# How do single mutations change a minibinder against an SMI1/KNR4 protein?

The target is an SMI1/KNR4 family protein from Nocardia cyriacigeorgica: MTSTHTATYATLAERLISLDMISPDTAQEVLDEAVDRQHEELDGEELSYALTYFGVAIAVYAESVEDEDLESAYASMLDDAATCTGGTMTIGDVTLTTDSDGSDMLRFVCNGETFEWLLDHDWGGLDHMGIWDQMPLLDPGNGKAFLAIEQEQSGESFFVLATDEQARVLIEEFGVRLELDED

The starting design is a 72-residue minibinder: PSEPERRIARFIEEAFERQRARVERGEPVDPRVATREAQRAAHREFVEPNPALKGLVLKYLKKFLKALKRLV

This is the structural model for those sequences.
């Protein structure tokens, strides 16, 4: 029923439904937006973006915060992550401070626990290395994990929200470049 | 891979080998600190002259951090 080597919006939608990662209504909404592209092959970043459109992943863009400060950009990113969980993760009290020696600290509350991320903004824009290192440590509150997708040639960072079993299917059937932690 | 990607990969690999040597000598290595040092060096070497290379540098820095965490 599903193709094991051809990722399209259509084949991905079918499999994500069967994995209980999305509802049929969500799948149909995404397919309606894809219209003439439902059966076009997705590879590389196209596959990662498709996962975000289905609501099972988030994208953190490399470019700057031209029209807002970094604190607002981090708050928006964390809100995207919370939305991806479907309501089991709450984020609050997001602040970004700089101490007297120039070190930046992002502080926020996630599901009642305070997090402090030491960040580096010498590159401009969000600290992708800090996010990449720290995002998988957040607890979505629903038995899944944020799993980083190994990217090819962009500054974008992608994280899929999945159980270990769901992640294995994405790797094996669609070639999503995830690394699962060994226990 | 393209010639710029090969240069980036080699640059980051050499940085990793320096950290591996430190670990082998019993010196303390903090993977996050080492990664920031490599990030600053690669930024000066590749990204300041050509901002379009930022994504490629990030790709290899992510591999660097992951590999170094497993080493220490």
């Amino acid at each position: 029923m599903t193709s094991t080597h051809t990722a399209t919006y259509a084949t991905l939608a079918e499999r994500l439904i069967s994995l209980d990662m999305i509802s049929p209504d969500t799948a149909q909404e995404v397919l309606d937006e894809a219209v003439d592209r439902q059966h076009e092959e997705l590879d590389g970043e196209e596959l990662s973006y498709a996962l975000t459109y289905f609501g099972v992943a988030i994208a953190v863009y490399a470019e700057s915060v031209e029209d807002e400060d970094l604190e607002s950009a981090y708050a928006s990113m964390l809100d995207d992550a919370a939305t991806c969980t479907g309501g089991t993760m709450t984020i609050g009290d997001v602040t970004l401070t700089t101490d007297s020696d120039g070190s930046d600290m992002l502080r926020f509350v996630c599901n009642g626990e305070t997090f402090e991320w030491l960040l580096d903004h010498d590159w401009g824009g969000l600290d992708h290395m800090g996010i990449w290192d720290q995002m998988p440590l957040l607890d979505p509150g629903n038995g899944k994990a944020f799993l980083a997708i190994e990217q090819e040639q962009s500054g974008e960072s992608f994280f899929v929200l999945a159980t270990d079993e769901q992640a294995r299917v994405l790797i094996e059937e669609f070639g999503v470049r995830l690394e699962l932690d060994e226990d | 891979p393209s010639e710029p990607e090969r240069r980036i990969a080699r640059f980051i690999e050499e940085a990793f080998e320096r950290q591996r040597a430190r670990v082998e000598r019993g010196e303390p290595v903090d993977p996050r600190v080492a990664t920031r040092e490599a990030q600053r060096a690669a930024h000066r070497e590749f990204v300041e002259p050509n901002p379009a290379l930022k994504g490629l540098v990030l790709k290899y820095l992510k591999k660097f951090l992951k590999a170094l965490k497993r080493l220490v």

The site combines the target's hydrophobic Trp123, Met129 and Trp132 with acidic residues such as Asp120, Asp127, Asp133 and Glu179. The binder meets it with helices 2 and 3. Residues numbered above 100 are the target's, and lower numbers are the binder's unless stated otherwise.

All structures and binding changes are computed by a model, not measured. Each variant adds one mutation to the working design, the best design up to that point.

## 1. p.Leu58Ala

Q: What happens when p.Leu58Ala shortens a leucine in helix 3?

A: Predicted affinity falls sharply. Leu58 rests against the target's Trp123, His128, Met129 and Gly155, and alanine probably cannot fill that space. The variant cannot be placed reliably on the target, so its contacts are unknown. Leucine stays.

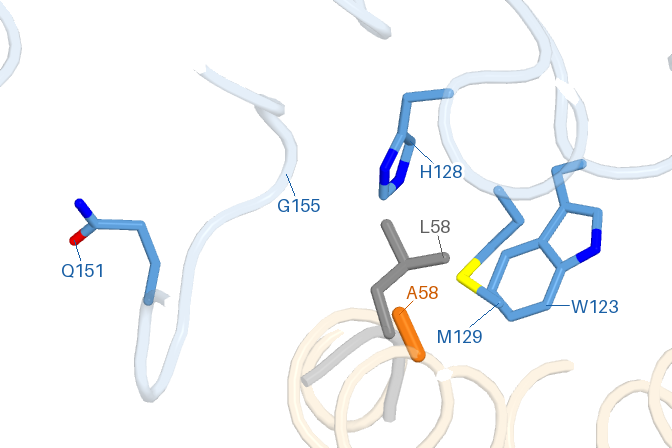
The p.Leu58Ala site, with the old side chain gray, the new one orange, and target Trp123, His128, Met129, Gln151 and Gly155 blue. Only one of the repeated predictions is pictured each time, with dashes for its possible hydrogen bonds; a bond that most other predictions lack is treated as absent in the text.

## 2. p.Leu56Phe

Q: How does an aromatic ring in helix 3, from p.Leu56Phe, fare?

A: It ranks about the same and is not kept. Leu56 only grazes the target's Glu152 and Gln153, and phenylalanine finds no lasting contact, so the extra bulk appears to go unused.

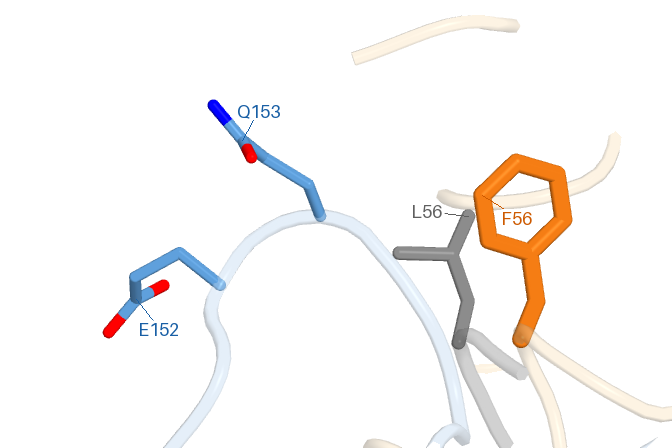
Mutation p.Leu56Phe beside target Glu152 and Gln153.

## 3. p.Arg70Ala

Q: What follows when p.Arg70Ala removes a charge from helix 3?

A: Predicted affinity is essentially unchanged. Arg70 merely brushes the target's Glu179, and alanine makes no stable contact, suggesting a peripheral position. Lys62 and Lys63 gain polar contacts without evident net benefit. The starting design remains the working design.

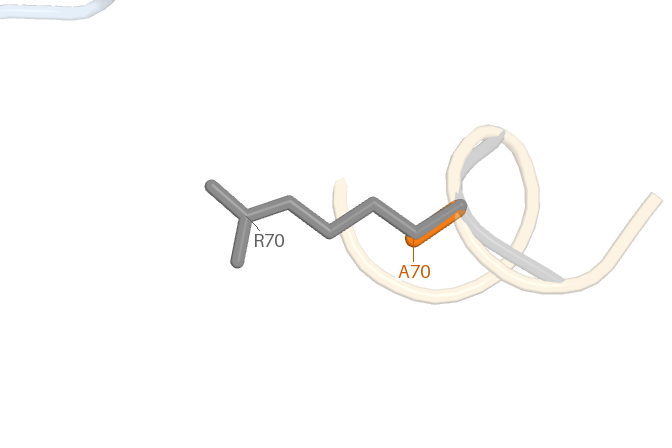
Mutation p.Arg70Ala, with the old binder laid onto the new pose and no target residue near enough to draw.

## 4. p.Lys62Arg

Q: Does it matter if p.Lys62Arg exchanges one positive side chain for another in helix 3?

A: The variant ranks better and becomes the working design. Lysine lies against the target's Met129 and Trp132 and hydrogen-bonds to Ser157. Arginine gives up Met129 but keeps the other two, adding hydrogen bonds to Gln151 and the Ile149 backbone. It also forms a salt bridge with Glu179, while Lys66 loses its own. Arginine's broad guanidinium group probably helps by reaching several acceptors at once.

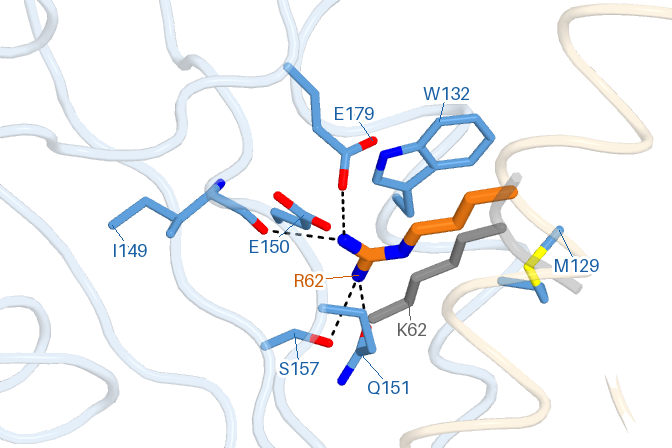
Mutation p.Lys62Arg among target Met129, Trp132, Ile149, Gln151, Ser157 and Glu179.

## 5. p.Lys66Asn

Q: What does a short, neutral amide in helix 3, from p.Lys66Asn, do?

A: It is expected to reduce affinity greatly, so lysine stays. In the working design, Lys66 lies along the target's Trp132, whereas asparagine hydrogen-bonds to Glu179. Leu58 and Lys59 also lose contact with Gln151. The new bond seems a poor substitute for a long side chain covering the tryptophan ring.

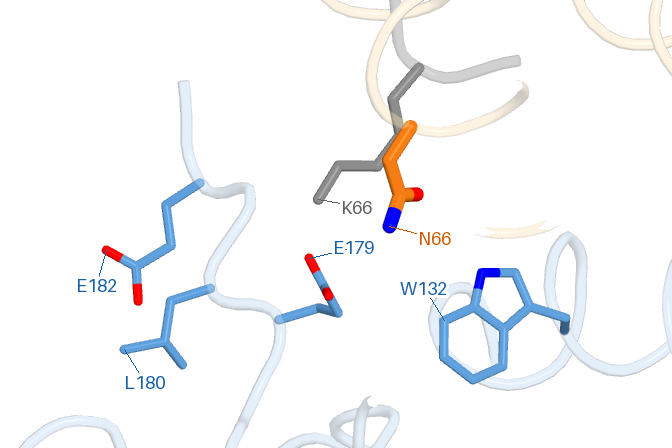
Mutation p.Lys66Asn with target Trp132, Glu179, Leu180 and Glu182.

## 6. p.Leu61Gln

Q: How does the design respond when p.Leu61Gln makes a helix 3 position polar?

A: It is far inferior by the score, and leucine is retained. Both side chains touch the target's Met129, so the contacts alone do not explain the drop. Burying a polar amide against methionine may be costly.

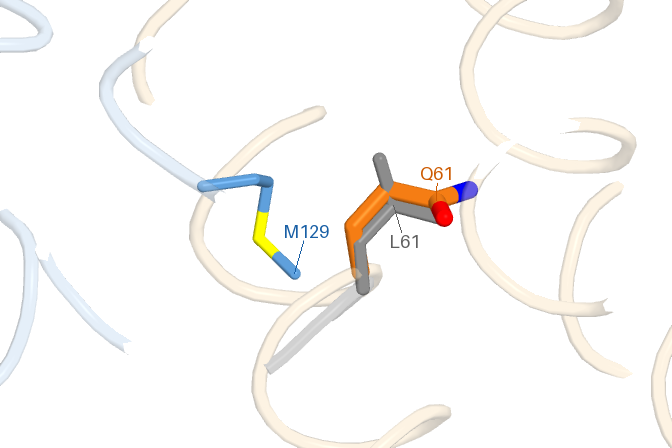
Mutation p.Leu61Gln next to target Met129.

## 7. p.Arg62Leu

Q: What if p.Arg62Leu makes position 62 hydrophobic?

A: The variant is expected to be a much weaker binder. Leucine touches the target's Met129, Trp132 and Gln151, but arginine's hydrogen bonds and its salt bridge to Glu179 disappear. This supports the idea that polar bonding is what makes Arg62 valuable, and arginine stays.

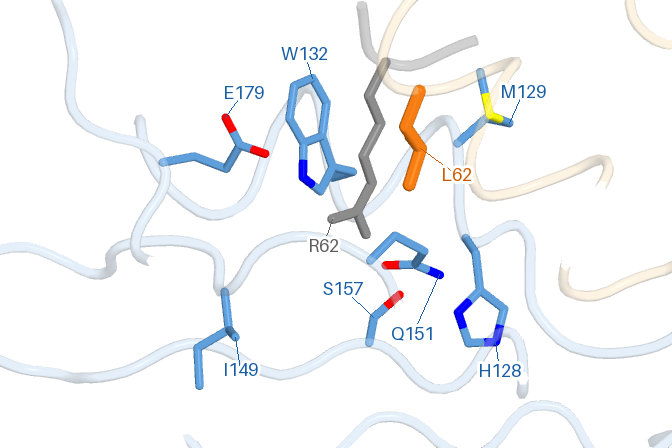
Mutation p.Arg62Leu among target Met129, Trp132, Ile149, Gln151, Ser157 and Glu179.

## 8. p.His43Gly

Q: What comes of removing a helix 2 side chain with p.His43Gly?

A: Predicted affinity rises sharply, and the mutation joins the working design. His43 leans on the target's Trp123, which glycine hardly reaches. Leu61 now contacts that ring, while a backbone hydrogen bond between Gly55 and Gln153 is lost. Glycine usually destabilizes helices, so the gain may mean that histidine crowds Trp123 and its removal lets the ring settle against helix 3.

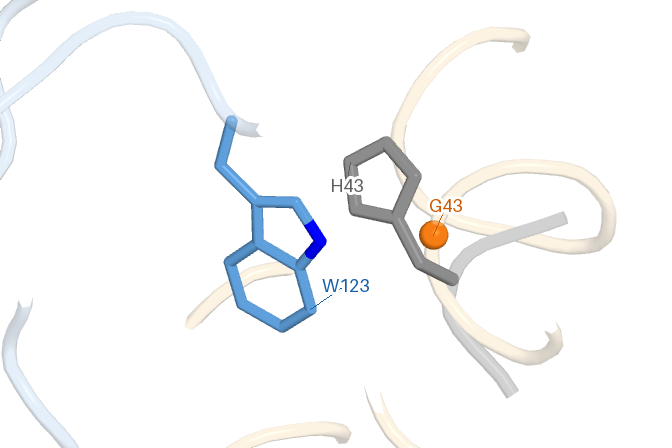
Mutation p.His43Gly beside target Trp123.

## 9. p.Leu65Met

Q: How does an unbranched side chain in helix 3, from p.Leu65Met, compare?

A: It is superior by the score and is carried forward. Leu65 contacts the target's Met129, Trp132 and Asp133, and methionine keeps only the last two. No new contact explains the gain, though a more flexible chain may fit Trp132 more comfortably.

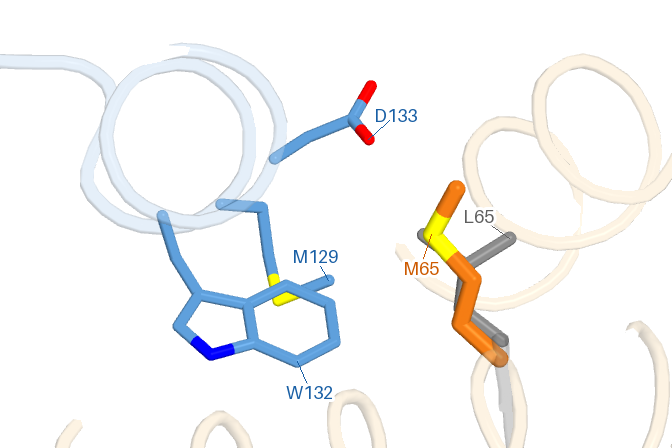
Mutation p.Leu65Met with target Met129, Trp132 and Asp133.

## 10. p.Lys54Arg

Q: What is the effect of p.Lys54Arg, which enlarges a charged group in helix 3?

A: The variant ranks far worse and is dropped. Lys54 lies against Trp123 and hydrogen-bonds to the backbone of the target's Ala62. Arginine still touches Trp123 but bonds to that residue's backbone instead, and Arg36 loses its salt bridge to Asp127. Geometry appears to matter here beyond charge alone.

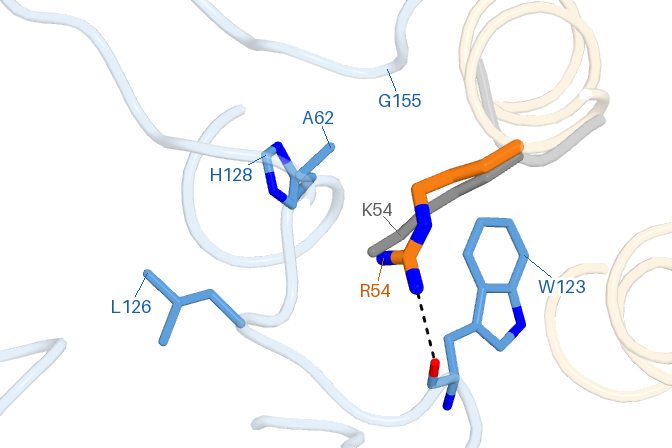
Mutation p.Lys54Arg near target Ala62, Trp123 and His128.

## 11. p.Lys54Tyr

Q: What about an aromatic ring at the same position, with p.Lys54Tyr?

A: This mutation is expected to reduce affinity, so Lys54 stays. Tyrosine meets the target's His128 but gives up the target's Ala62 and Trp123. Val57 and Leu58 also lose Trp123, and the Arg36 salt bridge to Asp127 breaks again. Both replacements suggest that slender lysine best suits this spot.

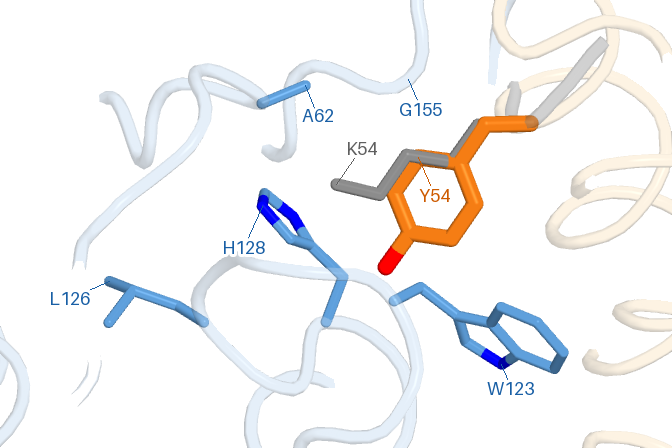
Mutation p.Lys54Tyr near target Ala62, Trp123 and His128.

## 12. p.Gln39Ile

Q: What happens when p.Gln39Ile replaces a helix 2 amide with a hydrocarbon?

A: Predicted affinity falls steeply, and glutamine is kept. Both residues contact the target's Trp123 and Met129, so no lost partner accounts for the result. Isoleucine's branch near the backbone may fit badly, or the position may favor a polar tip.

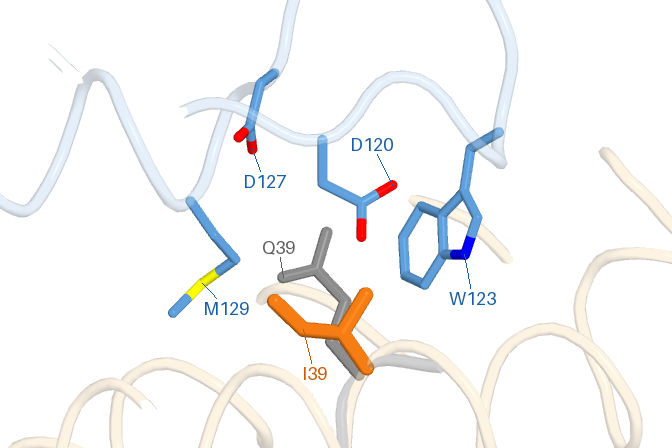
Mutation p.Gln39Ile with target Asp120, Trp123, Asp127 and Met129.

## 13. p.Arg36His

Q: How does p.Arg36His, in helix 2, affect the design?

A: The result is inferior by the score, so arginine remains. Arg36 lies against the target's Asp120, hydrogen-bonds to the Leu118 backbone and forms a salt bridge with Asp127. Histidine engages only Asp120, adding a hydrogen bond there, while Arg40 loses its salt bridge to that aspartate. A shorter, mostly neutral side chain probably serves this acidic patch less well.

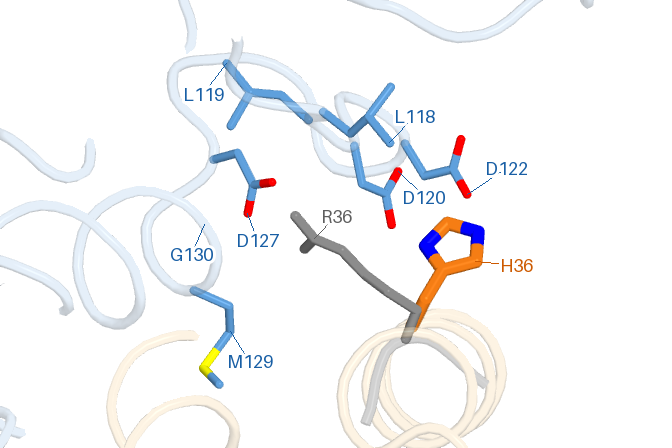
Mutation p.Arg36His among target Leu118, Asp120, Asp122 and Asp127.

## 14. p.Lys59Ser

Q: What does p.Lys59Ser do by placing a small polar residue in helix 3?

A: It ranks far worse and is not adopted. Lys59 rests against the target's Gln151, which serine scarcely reaches. That change is modest for so large a drop, and losing a positive charge near the loop bearing Glu150 and Glu152 may contribute.

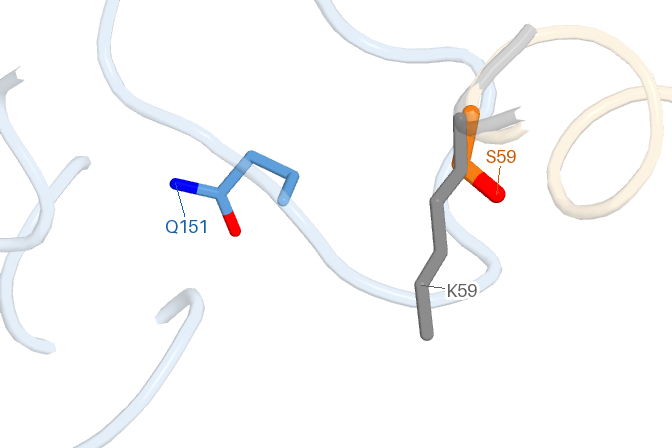
Mutation p.Lys59Ser beside target Gln151.

## 15. p.Gln39Val

Q: How does a smaller hydrophobic residue fare at position 39, with p.Gln39Val?

A: The variant is expected to be a weaker binder, and Gln39 stays. Valine preserves contact with the target's Trp123 and Met129, but Arg36 loses its hydrogen bond to Leu118 and its salt bridge to Asp127. As with isoleucine, branching or lost polarity may be responsible.

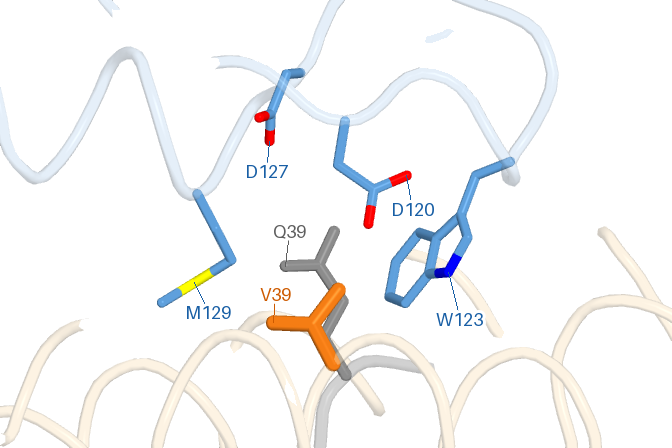
Mutation p.Gln39Val with target Asp120, Trp123, Asp127 and Met129.

## 16. p.Leu61Val

Q: What if p.Leu61Val shortens position 61 while keeping it hydrophobic?

A: Predicted affinity falls a long way, so leucine stays. Leu61 spans the target's Trp123 and Met129, whereas valine touches Trp132 instead. Met129 also leaves Gln39 and Leu58 for Arg32, Thr35 and Arg36, suggesting a disturbed fit across the hydrophobic center.

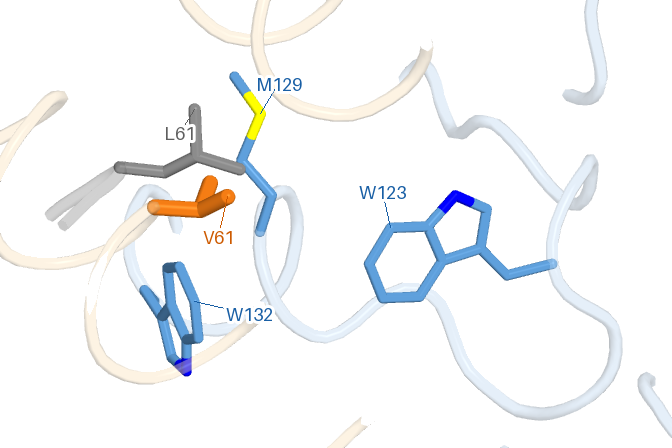
Mutation p.Leu61Val among target Trp123, Met129 and Trp132.

## 17. p.Leu58Phe

Q: What follows from enlarging position 58 with p.Leu58Phe?

A: The variant ranks worse and is set aside. Phenylalanine keeps leucine's contacts with the target's Trp123, His128, Met129 and Gln151 and adds Gly155, but Leu61 loses Trp123. Together with the alanine result, this suggests a space sized for leucine.

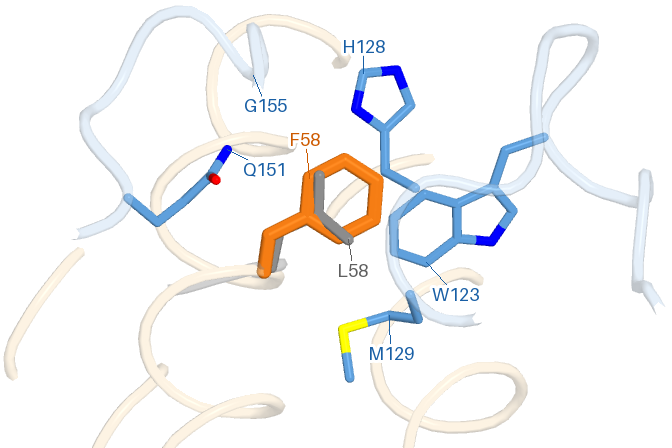
Mutation p.Leu58Phe among target Trp123, His128, Met129, Gln151 and Gly155.

## 18. p.Leu61Ile

Q: Does moving the side chain's branch point with p.Leu61Ile make a difference?

A: It is expected to reduce affinity greatly, and leucine is retained. Isoleucine loses the target's Trp123 and Met129 and only skims Trp132, while Gln39 also loses Met129. With glutamine and valine faring badly too, this position seems to need both leucine's shape and its hydrophobicity.

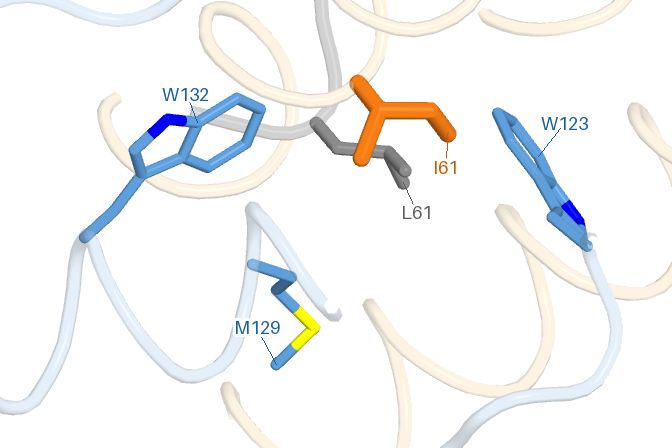
Mutation p.Leu61Ile among target Trp123, Met129 and Trp132.

## What does this target want from a binder?

The best design overall carries p.Lys62Arg, p.His43Gly and p.Leu65Met. It ranks far better than the start, and its interface is predicted with confidence.

Its sequence is: PSEPERRIARFIEEAFERQRARVERGEPVDPRVATREAQRAAGREFVEPNPALKGLVLKYLRKFMKALKRLV

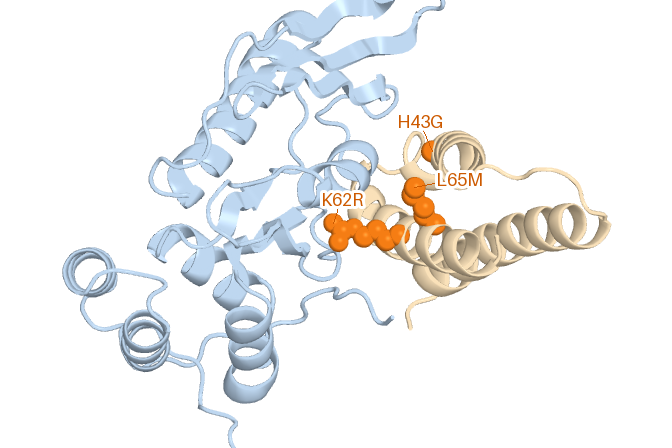
The final complex, with the target pale blue, the binder pale orange and the side chains that differ from the start as orange spheres.

The predictions favor a closely fitted center around the target's Trp123 and Met129, with leucine at binder positions 58 and 61 and glutamine at 39. They prefer glycine to histidine at 43, perhaps to give Trp123 room. Against Trp132, they favor methionine at 65 and lysine at 66.

Around that center, they favor long, positive side chains. Arg36 reaches Asp127 and the Leu118 backbone, Lys54 reaches the backbone of the target's Ala62, Lys59 lies along Gln151, and Arg62 links Ile149, Gln151 and Glu179. Arg32, Arg40 and Lys69 also form modelled salt bridges, though no variant tests them.

The changes tried at positions 56 and 70 make little difference. The predictions argue against shortening or neutralizing the side chains at 36, 59, 62 and 66, resizing Leu58, enlarging Lys54, or placing valine or isoleucine at 39 or 61.